# Editing an antibody Fv against a glycosyltransferase 28 domain-containing protein

The target is a glycosyltransferase 28 domain-containing protein from Gammaproteobacteria.

Target sequence: MIFVTVGTYNFDILIMQIDKLVGEGFFTGEKVLCQIGSGEYEPKNCEYIRYADSLQSFYDDADFIICHGGTGSTSDCIRKEKPFISVANVALTDNHQTEFLNALSSEIEFIWTDDPEKIVTLYELAKTKVSLNKIDTLFDDLNVFIAR

Starting Fv, numbered sequentially along each chain: VH: QVQLQQSDAELVKPGASVKISCKASGYTFTFYPIHWAKQKPEQGLEWIGYIRPRRGDTKYNEKFKGKATLTADKSSSTAYMQLNSLTSEDSAVYFCKRGNFEHWGQGTTLTVSS VL: DIQMTQSPASLSVSVGETVTITCRASENINNQLAWYQQKQGKSPQLLVYAAKELLDGVPSRFSGSGSGTQYSLKINSLQSEDFGSYYCQHYYDTPFTFGGGTRLEIK

Modelled complex:
């Protein structure tokens, strides 16, 4: 399963891109579930939810994750050693997600973008990448609270 | 513009094999599967299977396992379907298609005749 | 395997009439259904995807509806260029089976 998560805020441009790719058959052979938060766009080609009490079971069941660039979502993917892409929501105040992902990427190798259209070029690379086993130690040392 | 150009019509004898090509342009060939379908005269369409060109992995309709073999050449952006042990029941138009629904090739007519 | 039952198999109608073609899936296909138009000697052409989504450039007289196992294509105020064959196909789970087709002929 591919799990797409945007947290509690609107990230329609990501959900629209994922929905387009599902409809075109880019994810053929995979089930896609979108967690869309407060978004106005409802996927037409895959299943979706808005909120859940906990996303942990969705992370655990996923073979691949596409998450928004929030600190919590990105760190959960790294800690769980899941293949993923983190996508900065640049519509949020002051581009904090972009700053967070850029700073984190200087210490940990992972796949991220601020452009949902680049998912098509990043997906196959991201499927083969798993974060380093020292993530919790490095994450604590980096003090990465800025993007919260 | 997405385009799928199929190979020319084939006239073959029973028991032979044929390899039909589907050359893709206007998009990145490795991003989407190529599906194949069969249409006999005055009959409906049958889904044969797909190939994902990046890894070469396939999925077949059980009816066509052993009859059809799907391959892809990334360097030429071309998908192939080989049909083996041909009989008159294999006489049809064969289509390739990119992805789930949009962008079809023009079709390749296969005639199996003694 | 998911079976698609399409009806009617053929239909003879006049320009200006309203036509409805139906497809029934043997299982829930979660709106993952396409409608195609096929002219004699041509490849199928997409009209509708995701059961209800009209492809850009397709005339608004075409509309898709339905959910679960029951789906329909409606053509309002039929035009002369609408005659030909129509097929549904699901893309929910393999094999991605087609409906048997509907031949739409001028009366």
């Amino acid at each position: 399963m591919i799990f797409v998560t945007v947290g509690t805020y609107n990230f329609d441009i990501l959900i629209m891109q994922i929905d387009k790719l599902v409809g075109e058959g880019f994810f053929t052979g995979e089930k896609v579930l979108c967690q869309i938060g407060s978004g106005e766009y409802e996927p037409k080609n895959c299943e979706y939810i808005r909120y859940a009490d906990s996303l942990q079971s969705f992370y655990d069941d996923a073979d691949f994750i596409i998450c928004h660039g929030g600190t919590g979502s990105t760190s959960d993917c790294i800690r769980k050693e899941k293949p993923f892409i983190s996508v900065a929501n640049v519509a949020l105040t002051d581009n904090h997600q972009t700053e967070f992902l850029n700073a984190l990427s200087s210490e940990i190798e992972f796949i991220w973008t601020d452009d949902p259209e680049k998912i098509v070029t990043l997906y196959e690379l991201a499927k083969t990448k798993v974060s380093l086993n020292k993530i919790d130690t490095l994450f604590d040392d980096l003090n990465v609270f800025i993007a919260r | 513009q997405v385009q799928l150009q199929q190979s020319d019509a084939e006239l073959v004898k029973p028991g032979a094999s044929v390899k039909i090509s589907c050359k893709a342009s206007g998009y990145t060939f490795t991003f989407y599967p190529i599906h194949w379908a069969k249409q006999k005269p005055e009959q409906g369409l049958e889904w044969i299977g797909y190939i994902r060109p990046r890894r070469g992995d396939t999925k077949y309709n059980e009816k066509f396992k052993g009859k059809a073999t799907l391959t892809a050449d990334k360097s030429s952006s071309t998908a192939y379907m080989q049909l083996n042990s041909l009989t008159s029941e294999d006489s049809a138009v064969y289509f390739c298609k990119r992805g789930n629904f949009e962008h079809w090739g023009q079709g390749t007519t296969l005639t199996v005749s003694s | 395997d998911i079976q698609m039952t399409q009806s009617p198999a053929s239909l003879s109608v006049s320009v200006g009439e309203t036509v409805t073609i139906t497809c029934r899936a043997s299982e829930n296909i979660n709106n993952q259904l396409a409608w195609y138009q096929q002219k004699q000697g041509k490849s199928p052409q997409l009209l509708v995807y995701a059961a209800k989504e009209l492809l850009d450039g397709v005339p608004s007289r075409f509309s898709g509806s339905g959910s679960g196992t029951q789906y329909s294509l409606k053509i309002n105020s039929l035009q002369s260029e609408d005659f030909g064959s129509y097929y549904c196909q699901h893309y929910y789970d393999t094999p991605f089976t087609f409906g048997g087709g509907t031949r739409l002929e001028i009366k």

Nothing here is measured at the bench; all structures and effects on binding are model predictions.

## Round 1: heavy-chain F31→L and light-chain Y49→V

Heavy-chain F31, in CDR-H1, rests against target F26, V120 and T121. Light-chain Y49, in the framework, grazes target N45. Bearing both substitutions, the binder is predicted to bind much less strongly, and the starting design remains the running best.

The variant has no reliable pose. Leucine may cover the largely nonpolar patch less well than a flat ring, but the two edits cannot be judged separately.

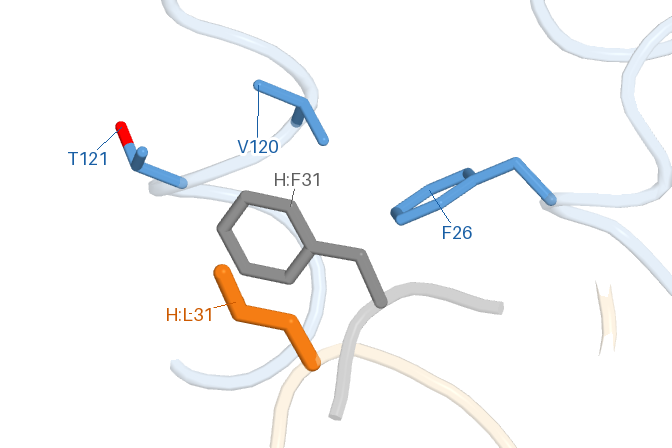
Heavy-chain F31→L beside target F26, V120 and T121, with the old side chain gray, the new one orange and target residues blue. Dashes in these pictures mark polar contacts in a single prediction; the discussion ignores those that don't recur across predictions.

## Round 2: heavy-chain F101→Y

Heavy-chain F101, in CDR-H3, lies against target G23 near the end of a helix. The model places F101→Y above the running best, and the edit is carried forward.

Y101 keeps that contact and adds a hydrogen bond to the G23 backbone. Glycine leaves its backbone exposed, so a ring that still lies against it while offering a hydroxyl is plausibly a good match.

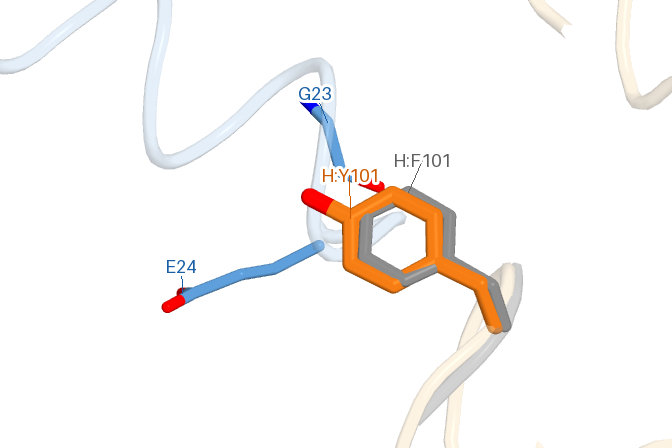
Heavy-chain F101→Y with target G23 and E24.

## Round 3: light-chain N31→L

Light-chain N31, in CDR-L1, makes only glancing contact with target K44. For N31→L, predicted binding is much lower, and the edit is dropped.

The model cannot place this variant with confidence. So faint a contact does not explain the loss; the small polar asparagine may help shape its own loop.

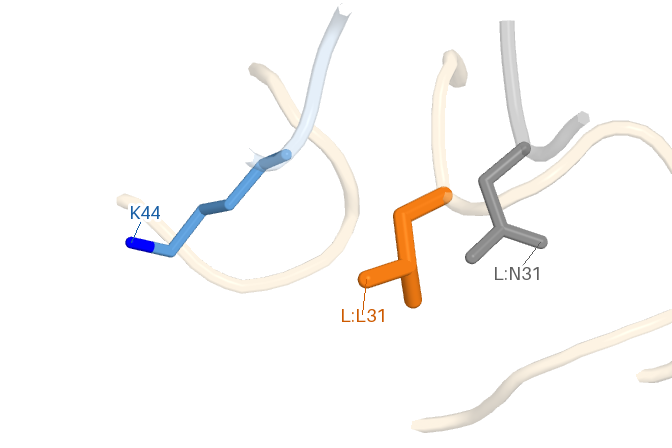
Light-chain N31→L with target K44.

## Round 4: light-chain N30→G and K52→D

Light-chain N30, in CDR-L1, brushes target C46 and E47, while light-chain K52, in CDR-L2, has no lasting target contact. With both edits introduced, the predicted verdict is improvement, and the pair joins the running best.

D52 forms a salt bridge with target K44, and G30 just reaches the same lysine. Heavy-chain Y101 loses its hydrogen bond to G23, so the design advances without it. Swapping a positive charge for a negative one near K44 is an attractive explanation, although neither edit is tested alone.

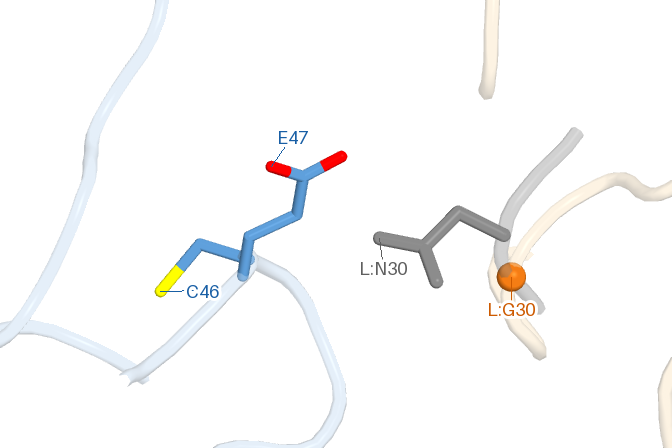
Light-chain N30→G with target C46 and E47.

## Round 5: light-chain N31→K

Light-chain N31 still sits at the fringe of target K44. Bearing N31→K, the binder is expected to bind less strongly, so asparagine stays.

K31 finds no stable target contact, and the salt bridge from light-chain D52 to K44 disappears. The new lysine may repel K44 or compete for D52. Since leucine also fares poorly here, asparagine's size and polarity probably matter as well.

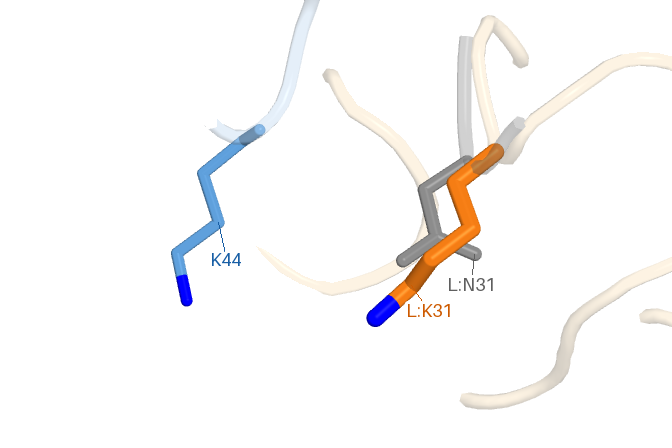
Light-chain N31→K with target K44.

## Round 6: light-chain A50→Y

Light-chain A50, in CDR-L2, sits against target K44. The prediction for A50→Y falls far below the running best, and the edit is set aside.

No dependable pose emerges. A methyl group already reaches the lysine, so a tyrosine ring probably has too little room.

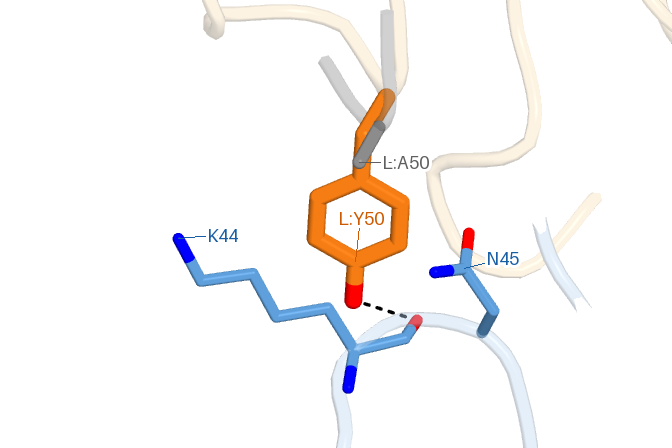
Light-chain A50→Y with target K44 and N45.

## Round 7: light-chain Q32→R

Light-chain Q32, in CDR-L1, leans on target N45 and hydrogen-bonds to its backbone. For Q32→R, computed binding is higher, and this variant becomes the running best.

R32 preserves both interactions, adds contact with C46 and forms a salt bridge with E47, on the strand that follows this target loop. Arginine likely helps because it can donate a hydrogen bond as glutamine does while carrying a positive charge farther out.

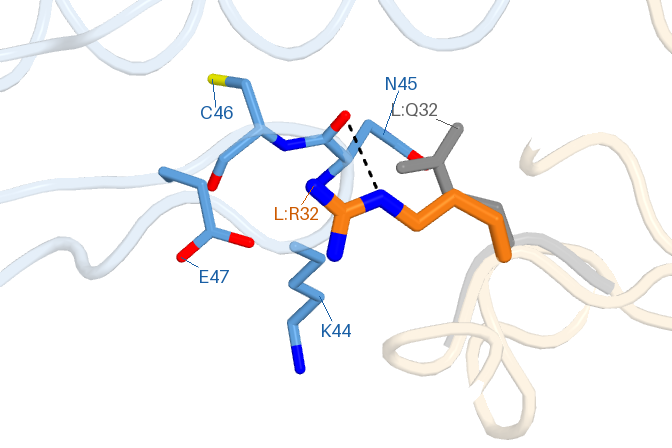
Light-chain Q32→R with target K44, N45, C46 and E47.

## Round 8: heavy-chain Y101→K

Heavy-chain Y101 rests on target G23. If Y101→K is introduced, the predicted verdict is severe impairment, and tyrosine is retained.

The variant's pose is uncertain. A flexible, charged side chain presumably cannot supply the flat surface that phenylalanine and tyrosine present to the glycine.

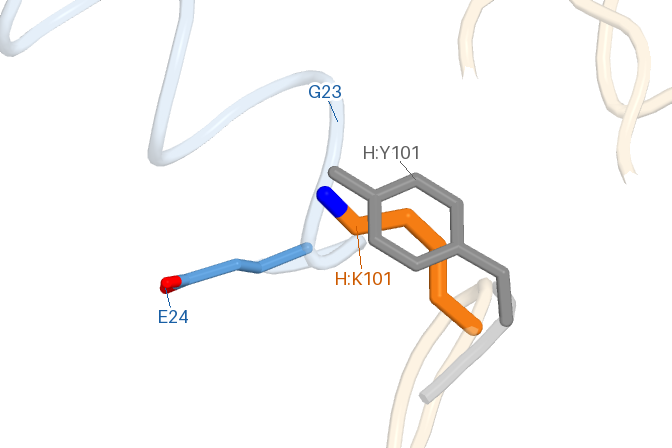
Heavy-chain Y101→K with target G23 and E24.

## Round 9: light-chain R32→L

Light-chain R32 spans target N45, C46 and E47, with a hydrogen bond to the N45 backbone and a salt bridge to E47. Bearing R32→L, the binder is predicted to bind less strongly, so arginine stays.

L32 keeps only the packing against N45, and light-chain A50 loses contact with K44. This suggests that the position needs reach and polar groups that leucine lacks.

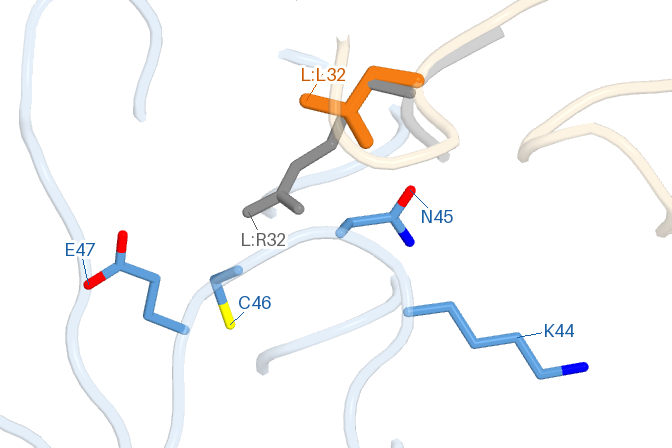
Light-chain R32→L with target K44, N45, C46 and E47.

## Round 10: heavy-chain P33→N

Heavy-chain P33, in CDR-H1, nestles against target T28, a loop residue. The model puts P33→N well below the running best, and the edit is discarded.

There is no trustworthy pose to inspect. Proline offers a compact nonpolar surface and restricts the backbone, and asparagine may fall short on either count.

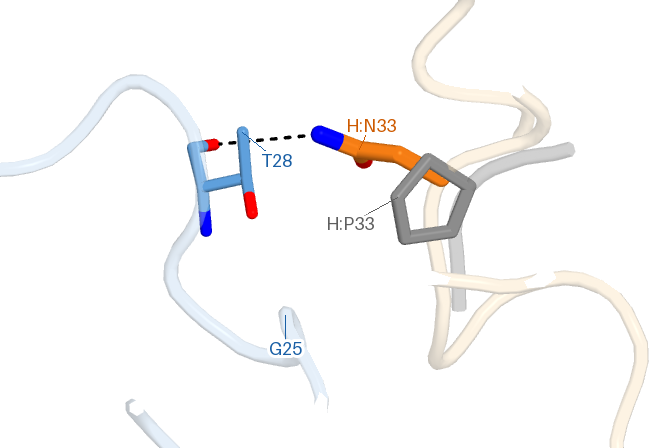
Heavy-chain P33→N with target G25 and T28.

## Round 11: heavy-chain R98→H

Heavy-chain R98, at the base of CDR-H3, only skims target E24. For R98→H, predicted binding is sharply lower, and the running best is unchanged.

H98 has no persistent target contact, and heavy-chain E102 now lies near the like-charged E24. Contact with target G25 passes from heavy-chain Y32 to P33. Arginine may be offsetting the two acids or supporting the loop, jobs that a shorter, mostly neutral histidine would do poorly.

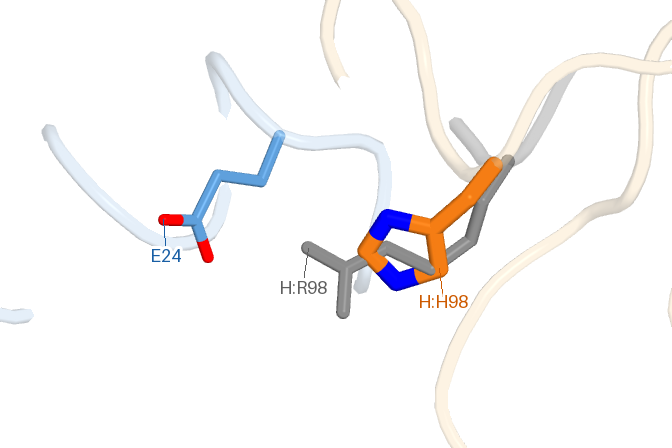
Heavy-chain R98→H with target E24.

## Round 12: heavy-chain Y101→N

The ring of heavy-chain Y101 covers target G23. With Y101→N, the expected verdict is a large impairment, and the edit is not kept.

N101 scarcely reaches G23. Light-chain A50 loses contact with target K44, light-chain Y91 loses its hydrogen bond to N45, and light-chain F96 meets T28. The salt bridge to target E124 passes from heavy-chain R54 to R55. These scattered changes suggest that the large ring helps set how the whole Fv sits.

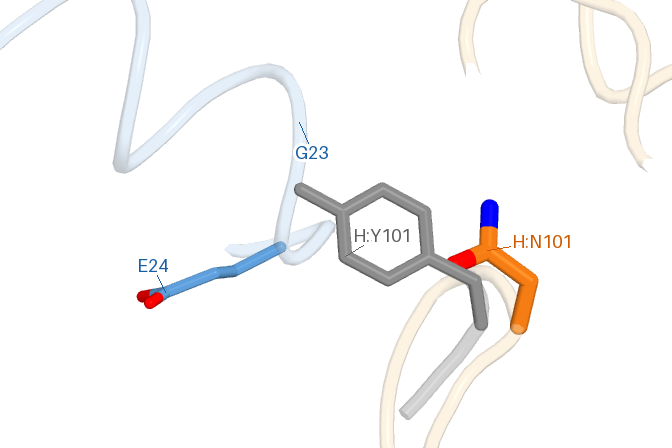
Heavy-chain Y101→N with target G23 and E24.

## Round 13: heavy-chain Y101→H

Heavy-chain Y101 contacts target G23 by packing alone in the running best. Bearing Y101→H, the binder is predicted to bind far less strongly, and tyrosine remains.

H101 hydrogen-bonds to the G23 backbone but no longer packs against that residue, and light-chain A50 parts from K44. A hydrogen bond apparently cannot replace the coverage of a six-membered ring.

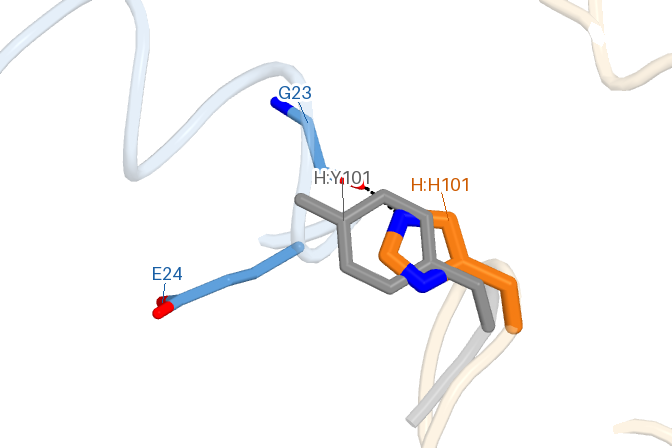
Heavy-chain Y101→H with target G23 and E24.

## Round 14: heavy-chain N100→E

Heavy-chain N100, in CDR-H3, hydrogen-bonds to the backbone of target G23, lies against E24 and shares a backbone-to-backbone hydrogen bond with it. The model ranks N100→E far beneath the running best, so the edit is dropped.

E100 instead touches G25 and T28, hydrogen-bonding to the latter. Heavy-chain P33 takes over the G25 contact from Y32, and heavy-chain R55 gains a salt bridge to E124. These gains seem not to repay the lost hold on the helix end. Glutamate cannot donate hydrogen bonds to backbone carbonyls as asparagine can, and it brings negative charge near E24.

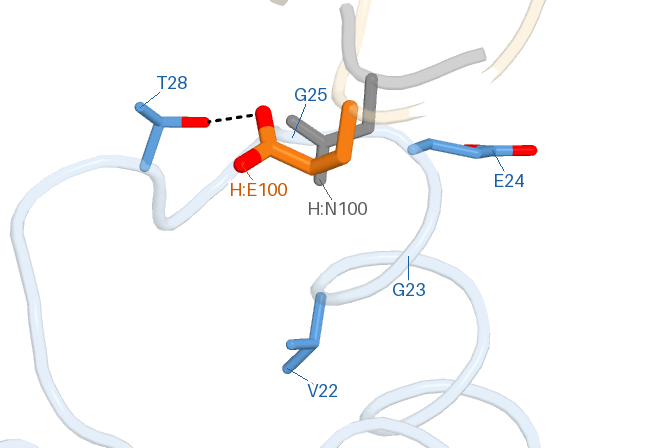
Heavy-chain N100→E with target V22, G23, E24, G25 and T28.

## Round 15: heavy-chain P33→G

Heavy-chain P33 holds its ring against target T28. For P33→G, computed binding is much lower, and proline stays.

The model settles on no convincing pose. Glycine removes the ring and frees the backbone. Taken with the asparagine result, this points to proline's shape or rigidity, without distinguishing them.

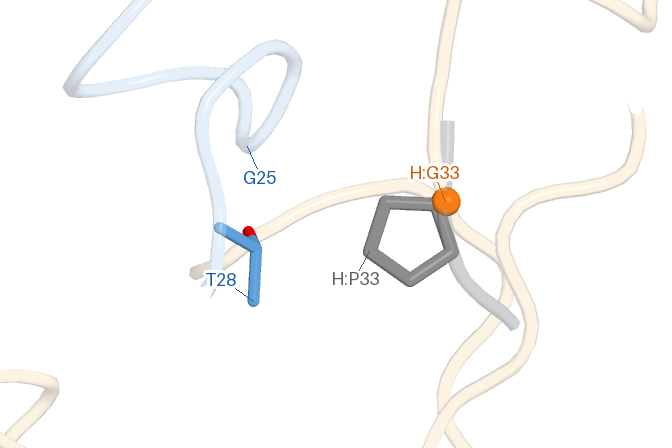
Heavy-chain P33→G with target G25 and T28.

## Round 16: light-chain R32→Y and Y91→D

Light-chain R32 binds along target N45, C46 and E47, and light-chain Y91, in CDR-L3, hydrogen-bonds to N45. If both edits are introduced, the predicted verdict is heavy impairment, and neither is carried forward.

No reliable pose is found. Tyrosine cannot form the E47 salt bridge, and aspartate may be too short to reach N45, but each edit's share of the loss is unknown.

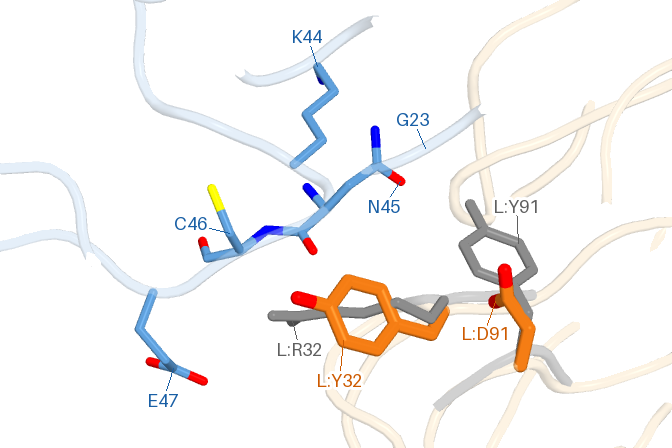
Light-chain R32→Y and Y91→D, laid onto the earlier design's pose, with target G23, K44, N45, C46 and E47.

## Round 17: light-chain A50→Y

Light-chain A50 still abuts target K44, and the edit from round 6 is now made with light-chain R32 present. Bearing A50→Y, the binder is predicted to bind much less strongly than the running best, and alanine is kept.

The pose is again unresolved. The same result on both backgrounds supports the idea that space beside K44 is tight.

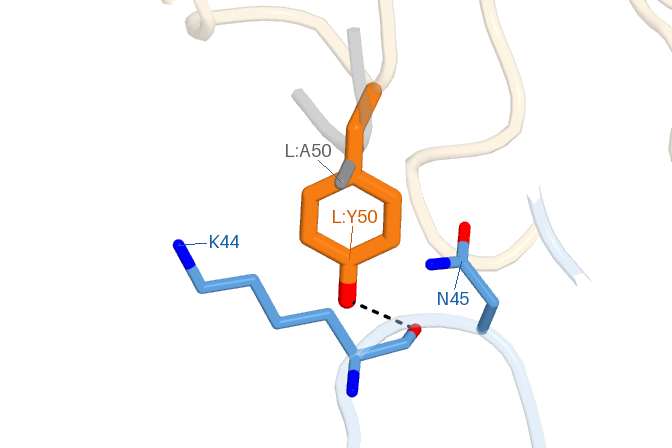
Light-chain A50→Y with target K44 and N45.

## The overall best design

The best design comes from round 7 and carries heavy-chain F101→Y with light-chain N30→G, Q32→R and K52→D. It is predicted to bind far better than the starting Fv, and its interface is modelled with confidence.

Final Fv: VH: QVQLQQSDAELVKPGASVKISCKASGYTFTFYPIHWAKQKPEQGLEWIGYIRPRRGDTKYNEKFKGKATLTADKSSSTAYMQLNSLTSEDSAVYFCKRGNYEHWGQGTTLTVSS VL: DIQMTQSPASLSVSVGETVTITCRASENIGNRLAWYQQKQGKSPQLLVYAADELLDGVPSRFSGSGSGTQYSLKINSLQSEDFGSYYCQHYYDTPFTFGGGTRLEIK

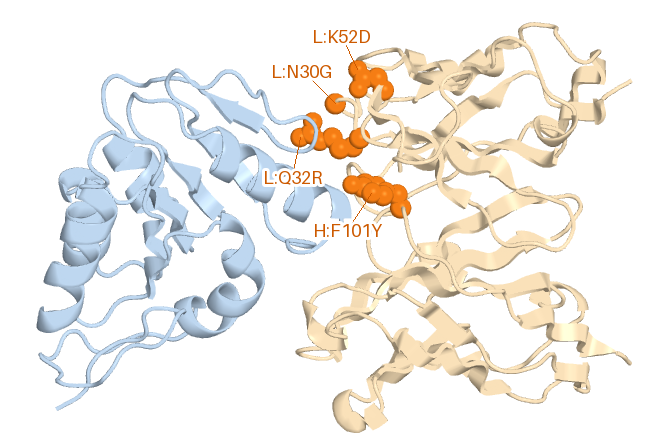
The final complex, with the target pale blue, the binder pale orange and side chains that differ from the start as orange spheres.

## What this target wants from a binder

At the helix end and loop from target G23 to T28, the predictions favor close packing and backbone hydrogen bonds. Heavy-chain position 101 needs a large aromatic ring, with tyrosine ahead of phenylalanine. Heavy-chain N100 supplies a neutral amide, P33 a compact ring against T28, and R98 a positive charge near E24.

Other heavy-chain contacts persist, though none is tested alone. F31 covers target F26, V120 and T121, while Y32 hydrogen-bonds to E24 and lies along G25 and F26. Y50 and R52 meet T28, and R54 pairs with E124.

Along target K44 to E47, the predictions favor complementary charges on the light chain. R32 hydrogen-bonds to the N45 backbone and pairs with E47, while Y91 also hydrogen-bonds to N45. The acids D52 and E53 pair with K44, although D52's benefit is seen only together with G30. The small A50 fits beside that lysine.

The predictions argue against bulk at light-chain 50, leucine at light-chain 32, an acid at heavy-chain 100, and smaller or non-aromatic side chains at heavy-chain 101. They also caution against replacing heavy-chain P33 or R98, or light-chain N31: even residues with little target contact can be costly to change.